# A nanobody against an Spx/MgsR family regulator

The surface covered by this nanobody lay mainly on two helices of an Spx/MgsR family transcriptional regulator from Sphingomonadales. One helix presented a lysine, a threonine, a tryptophan and a run of alanines. The other, near the C-terminus, added nonpolar side chains, with an aspartate just beyond it. All structures and binding effects described here were computed, and none was measured.

Target sequence: MLTLHGIPNCDTVKKARTWLAAAGIEARFHDFRKDGVPEALDDWVTALGWEVLLNRAGTSFRALPEAERTGLDAGRALALMRTAPAMIKRPVLCGTSGGGRPVLQVSFKPENWAAALAD

Starting nanobody: QVQLQESGGGLVQAGGSLRLSCAASGNTSSLFGMGWYRQAPGKEREFVAGIFRVRTSYADSVKGRFTISRDNAKNTVYLQMNSLKPEDTAVYYCAAPSILSPDPYWGQGTQVTVSS

This is the structural model for those sequences.
């Protein structure tokens, strides 16, 4: 079972959903705002690092006081992402491919996703 | 680049059958599957079916009635549509995801009209 996580009105998330569907790949959709930030976020940070997952380029992060933007670590990054889901990079594709391979992909990168899903 | 050309649309009575084709040409080695979407008047474009190698997926509304298949030698994908209903009336678009770009390739569409 694959799950695509993100915010449904995001252009990149829409493109990823179209790409997966046209490739014959079924995935559930998890809306970070409507469905909440998943507990799996901790596991993603452990596997990939908070720097891969935290969206520091967006307005939500850049609007933070300087003290909250500096000296970050996994604990503080997790707290930010759980408080403000817009700070989570999207989409995140997570689960098991049809061939039984573990999948964890952050941001829609067609070449990387094709390699991970090439069952 | 890749070009997609749909064919096989037309007018058919409810309960009837129709077979759509989508032929891909150009840099087809960059494709990660092919599929079908449809758009009815006044509605958003919706997924119908997709295929990559032996993996297939269908929208719930068409499962058991529609079958997607592929002829690798011709770079062509087919959509066999059986037990057609008036709500299947739409323009059917072929789509092909690419490993090179987040934007899929789209065909120009073929009209399917199911009369009651």
């Amino acid at each position: 079972m694959l799950t695509l996580h993100g915010i449904p009105n995001c252009d990149t998330v829409k493109k990823a959903r179209t790409w997966l569907a046209a490739a014959g790949i079924e995935a559930r959709f998890h809306d970070f705002r409507k469905d909440g930030v998943p507990e799996a976020l901790d596991d993603w940070v452990t596997a990939l690092g908070w720097e891969v997952l935290l969206n520091r380029a967006g307005t939500s992060f850049r609007a933070l006081p300087e003290a909250e933007r500096t000296g970050l670590d996994a604990g503080r990054a997790l707290a930010l992402m759980r408080t403000a889901p817009a700070m989570i990079k999207r989409p995140v594709l997570c689960g098991t491919s049809g061939g039984g391979r573990p999948v964890l992909q952050v941001s829609f990168k067609p070449e990387n996703w094709a390699a991970a899903l090439a069952d | 680049q890749v070009q997609l050309q749909e064919s096989g649309g037309g007018l058919v009575q409810a309960g009837g059958s129709l077979r759509l084709s989508c032929a891909a040409s150009g840099n087809t080695s960059s494709l990660f599957g092919m599929g079908w979407y449809r758009q009815a008047p006044g509605k958003e474009r919706e997924f119908v079916a997709g295929i990559f190698r032996v993996r297939t997926s269908y929208a719930d509304s068409v499962k058991g009635r529609f079958t997607i298949s592929r002829d690798n030698a011709k770079n062509t994908v087919y959509l066999q549509m059986n037990s057609l209903k008036p709500e299947d009336t739409a323009v059917y678009y072929c789509a092909a995801p690419s490993i090179l770009s987040p934007d899929p390739y789209w065909g120009q569409g073929t009209q399917v009209t199911v009369s009651s």

Residues are numbered sequentially along each chain, not by an antibody scheme. Every swap was made in the binder and compared with the template, the best design up to that point.

## Trial 1: G33L

G33L, in CDR1, ranked far lower than the starting design. The glycine had just grazed target A22 and A23, and the leucine variant could not be placed reliably on the target. The backbone probably approached these alanines too closely to admit a branched side chain.

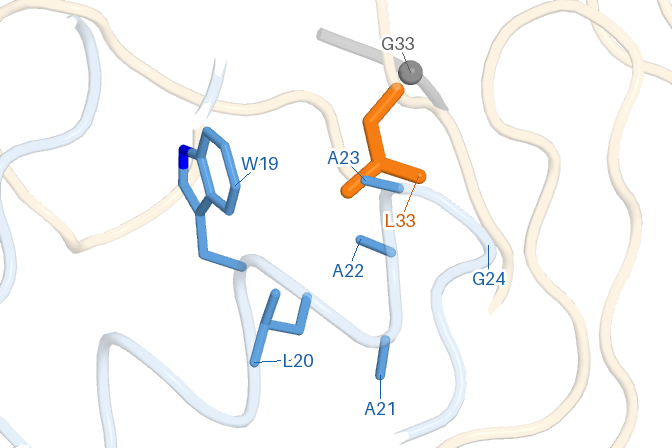
G33L is laid onto the earlier pose near target W19 to G24, with the old residue gray, the new side chain orange and target residues blue. Each close-up shows one of several predicted models, with close polar atoms joined by dashes; a bond that most other predictions lack is treated as absent in the text.

## Trial 2: G35L

The predicted effect of G35L, also in CDR1, was strongly negative. Binder G35 had lain in slight contact with target A22, and leucine left no dependable model of the complex. Crowding was again the likely cause.

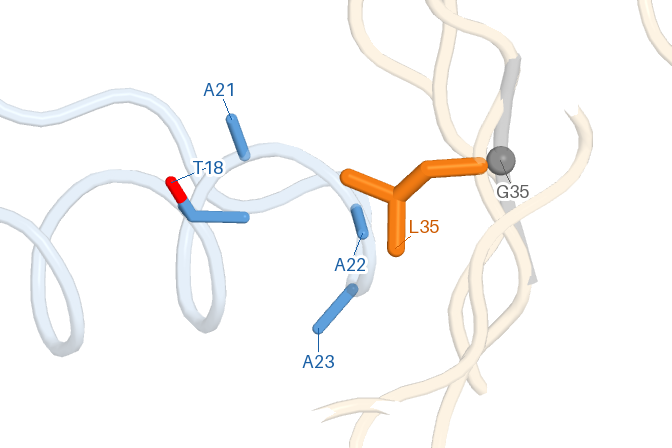
G35L is overlaid on the earlier pose beside target T18, A21, A22 and A23.

## Trial 3: R55L

With R55L, in CDR2, predicted affinity decreased sharply. The arginine had rested against target G24 and I25, hydrogen-bonded to the backbone of L117 and formed a salt bridge with D119. The variant had no well-defined binding mode, plausibly because leucine lacks both the reach and the polar tip needed at this edge.

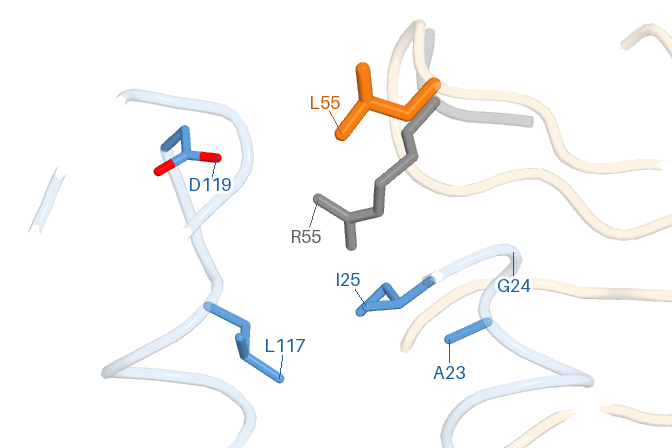
R55L is shown with target A23, G24, I25, L117 and D119.

## Trial 4: F52R

F52R, in CDR2, was predicted to be advantageous and became the template. Like the phenylalanine, the arginine lay against target A23; the contact changes occurred around it. Binder G35 gained a backbone hydrogen bond with target A22, and binder F32 exchanged target A118 for I25. Binder R55 left target G24 and I25 and hydrogen-bonded to the backbone of target G98. The benefit may therefore have come from a resettling of the interface, since the new charge found no salt-bridge partner.

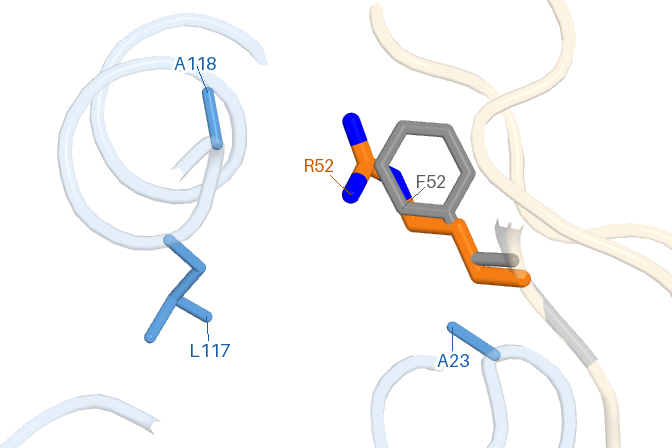
F52R is shown beside target A23, L117 and A118.

## Trial 5: P97M

P97M, in CDR3, was predicted to be severely damaging. The proline had nestled against target W19, A22 and A23, whereas methionine gave no trustworthy complex. Both are nonpolar, so the trouble probably lay in fitting a long side chain where a compact ring had been.

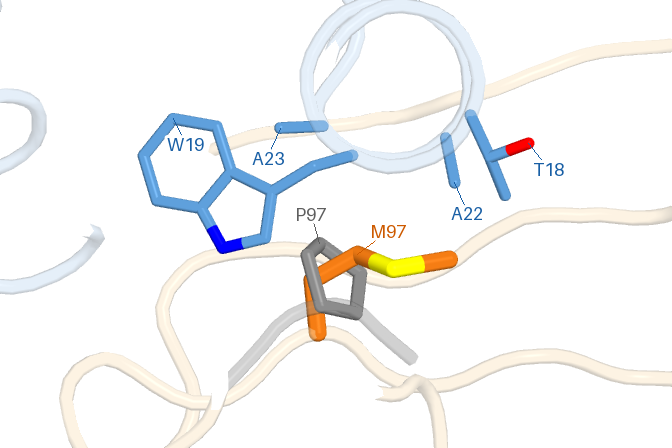
P97M is shown with target T18, W19, A22 and A23.

## Trial 6: G35L and D103G

Together, G35L in CDR1 and D103G in CDR3 ranked far lower. In the template, the binder's G35 backbone had bonded to target A22, and its D103 had formed a salt bridge with target K15. No reliable arrangement emerged for the variant. Because G35L had been very damaging alone, the pair revealed little about the salt bridge.

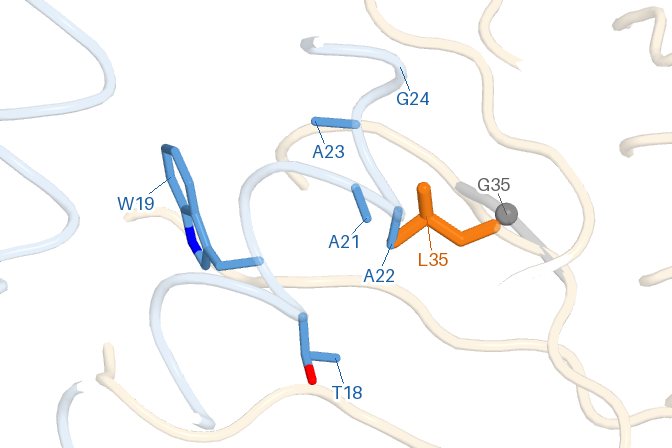
G35L is superimposed on the earlier pose near target T18, W19 and A21 to G24.

## Trial 7: P97T

Predicted affinity decreased with P97T. Threonine kept the proline's contact with target W19 but not those with A22 and A23. Binder F32 also lost target L117, and binder G35 lost its backbone bond to target A22. A branched, hydroxyl-bearing side chain may have sat awkwardly in this nonpolar spot and disturbed its neighbours.

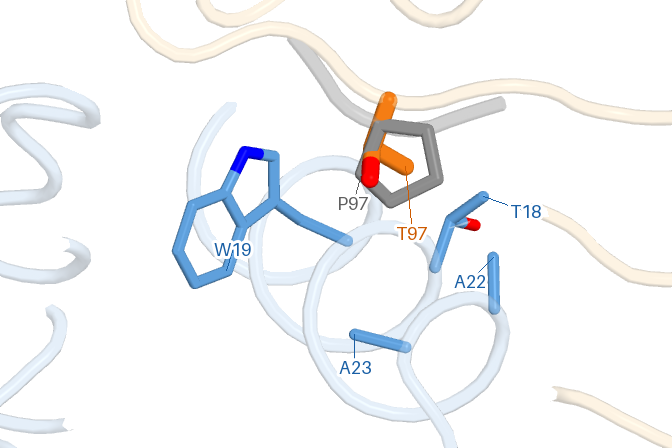
P97T is shown against target T18, W19, A22 and A23.

## Trial 8: P97D

P97D had a strongly negative predicted effect. The proline's fit against target W19, A22 and A23 gave way to a complex that could not be modelled with confidence. Aspartate would probably have had to shed water there with no positive charge to compensate.

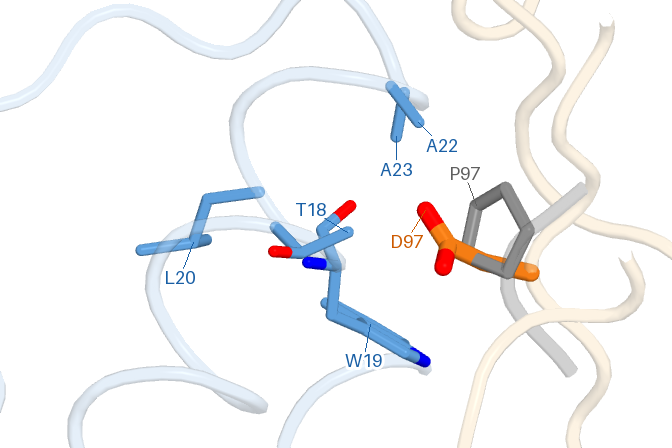
P97D is laid onto the earlier pose among target T18, W19, L20, A22 and A23.

## Trial 9: S98G

S98G, in CDR3, ranked lower. Its backbone hydrogen bond to target W19 survived, and binder R52 even gained contact with target A118, so the contacts did not explain the decline. Glycine may have made the loop more flexible and costlier to hold in place.

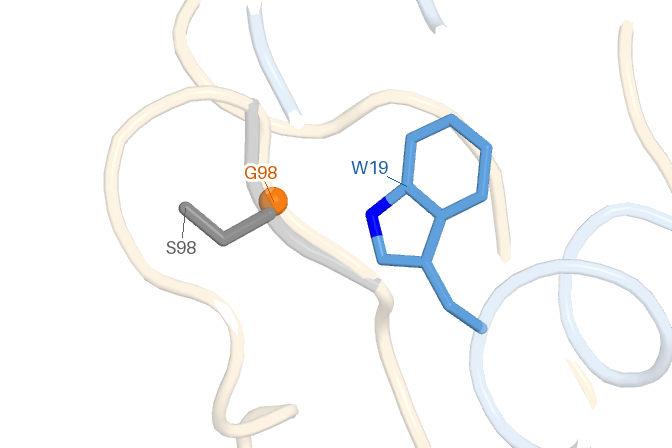
S98G is shown next to target W19.

## Trial 10: G50Y and P97L

The combination of G50Y in CDR2 and P97L in CDR3 was predicted to be highly damaging. Binder G50 had skimmed target A21 to G24, while binder P97 had met target W19, A22 and A23. The variant found no convincing placement. Both swaps added bulk against the same alanines, and either could have been responsible.

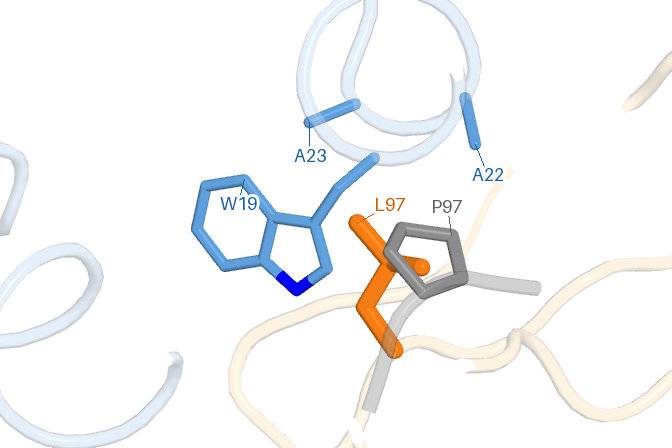
P97L is shown with target W19, A22 and A23.

## Trial 11: S101A

S101A, in CDR3, was predicted to be tolerated, with no clear gain, and the template stayed. Serine and alanine each only brushed target P110, suggesting that the hydroxyl contributed little. The salt bridge between binder R55 and target D119 disappeared without evident cost, so that bond alone may not have accounted for the arginine's importance.

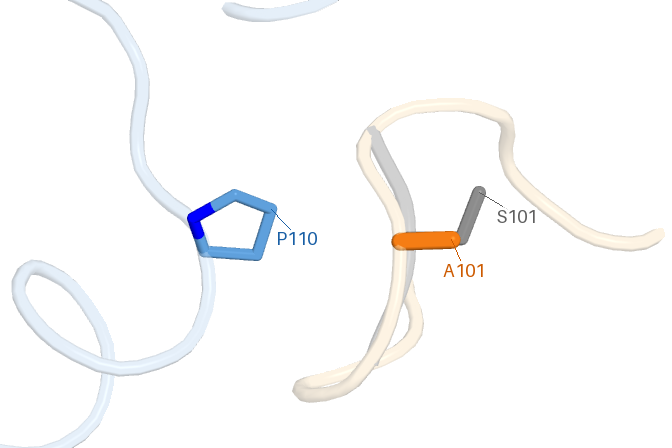
S101A is shown beside target P110.

## Trial 12: F32W

F32W, in CDR1, left predicted affinity about unchanged and was not carried forward. Tryptophan covered the same target residues as phenylalanine: W19, A23, I25, A114 and L117. Elsewhere, binder G35, Y37 and R55 lost hydrogen bonds to the backbone of target A22, T18 and G98, respectively. The patch apparently accepted a larger ring without rewarding it.

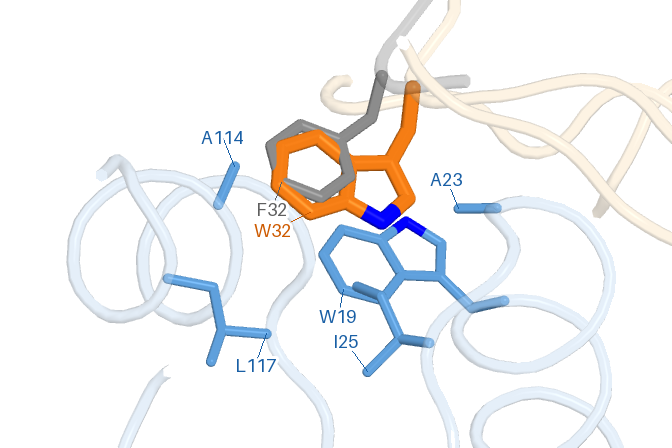
F32W is shown among target W19, A23, I25, A114 and L117.

## Trial 13: P104Y

For P104Y, in CDR3, the predicted effect was strongly negative. Proline had leaned on target T18, and tyrosine yielded no credible bound structure. Its long, rigid aromatic side chain may have been difficult to accommodate beside the helix.

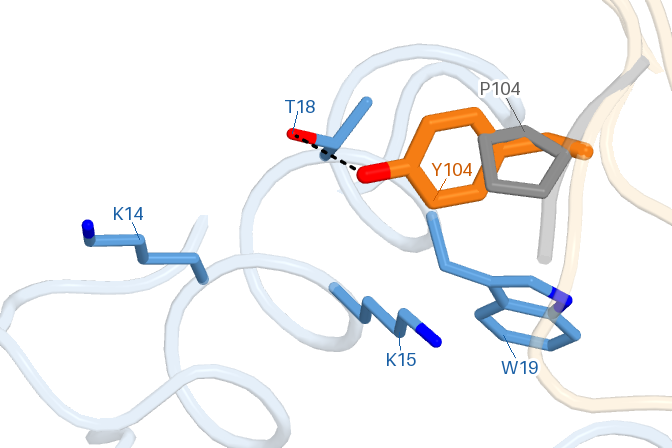
P104Y is shown near target K14, K15, T18 and W19.

## Trial 14: P104L

Predicted affinity increased with P104L, and this design became the template. Leucine retained the contact with target T18 and extended to W19, although binder G35 lost its backbone bond to target A22. Smaller and more adaptable than tyrosine, leucine seemed able to add nonpolar contact without crowding the site.

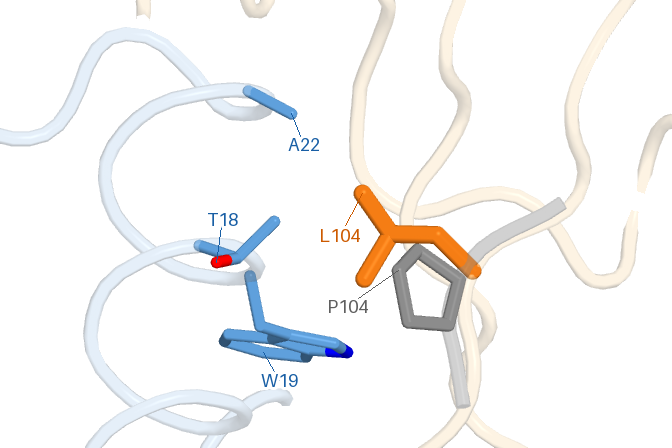
P104L is shown with target T18, W19 and A22.

## Trial 15: P97A and P102V

The CDR3 pair P97A and P102V ranked higher, and both swaps entered the template. Alanine kept target W19 but gave up A22 and A23, while binder L104 now reached target A22. Valine preserved the proline's contacts with target F108 and P110 and added K15.

Neither swap was tested alone, so neither could be given the credit. Threonine at binder position 97 had lost the same contacts as alanine, which suggested that those contacts were dispensable, at least with L104 and V102 present.

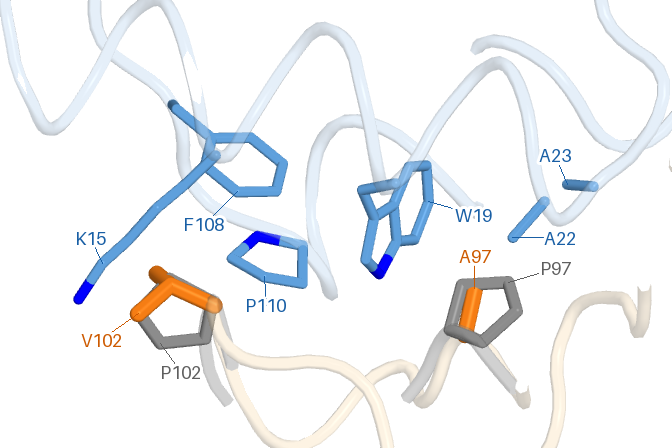
P97A and P102V are shown with target K15, W19, A22, A23, F108 and P110.

## Trial 16: G33L and G50V

With G33L in CDR1 and G50V in CDR2, predicted affinity decreased steeply. Both glycines had lightly touched target A22 and A23, with binder G50 also near target A21 and G24. The variant could not be positioned with any certainty, consistent with crowding. G33L had been very damaging alone, so the effect of G50V remained unresolved.

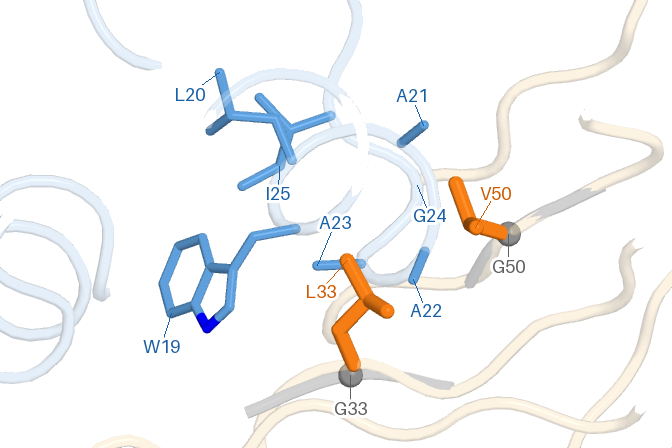
G33L and G50V are overlaid on the earlier pose along target W19 to I25.

## Trial 17: F32Y

F32Y was predicted to be damaging and was not kept. Tyrosine retained contact with target W19, A23, I25 and A114 but lost L117. Since the larger tryptophan had been tolerated, size was an unlikely explanation. More plausibly, the hydroxyl was poorly suited to this nonpolar patch.

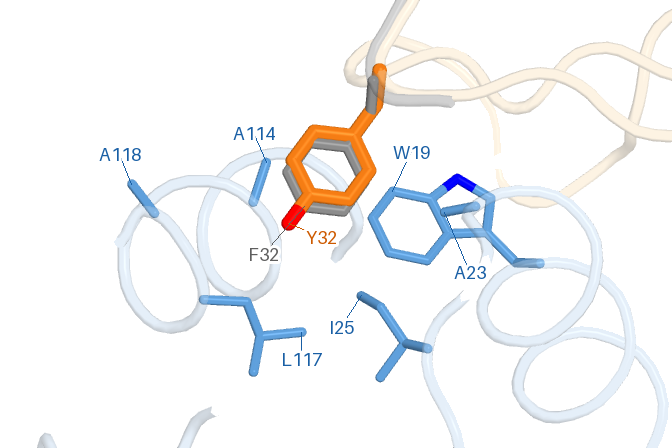
F32Y is shown among target W19, A23, I25, A114, L117 and A118.

## The final design

The best design came from trial 15 and carried F52R, P97A, P102V and P104L. It ranked far higher than the start, and its interface was predicted with confidence.

Final nanobody: QVQLQESGGGLVQAGGSLRLSCAASGNTSSLFGMGWYRQAPGKEREFVAGIRRVRTSYADSVKGRFTISRDNAKNTVYLQMNSLKPEDTAVYYCAAASILSVDLYWGQGTQVTVSS

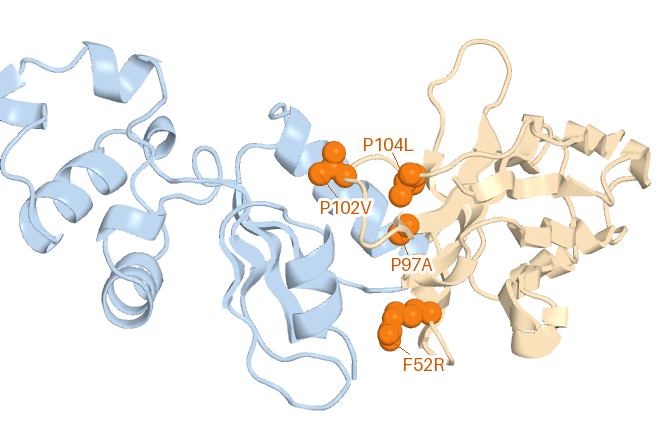
The final complex is shown with the target pale blue, the binder pale orange and the side chains that differ from the start as orange spheres.

## What this target wants

The predictions favored a close approach to the target's alanine-rich helix end. In the final model, the backbones of binder M34, G35 and R52 bonded to those of target A22 and A23, though the G35 bond came and went between models. Binder Y37 bonded to the backbone of target T18, and the backbones of binder S98 and I99 bonded to target W19 and E111. Glycine was favored at binder positions 33 and 35, and probably at 50, which was changed only in pairs.

Around target W19, the predictions favored nonpolar side chains of the proper size: phenylalanine or tryptophan at binder position 32, compact proline or alanine at 97, and leucine at 104. Valine at 102, against target F108 and P110, was supported only together with A97. In CDR2, arginine was preferred at 52 and 55. Binder D103 paired with target K15, although its contribution was never isolated.

The predictions weighed against bulk at the close-lying glycines, long, polar or charged side chains at binder position 97, leucine at 55, glycine at 98, and tyrosine at 32 or 104.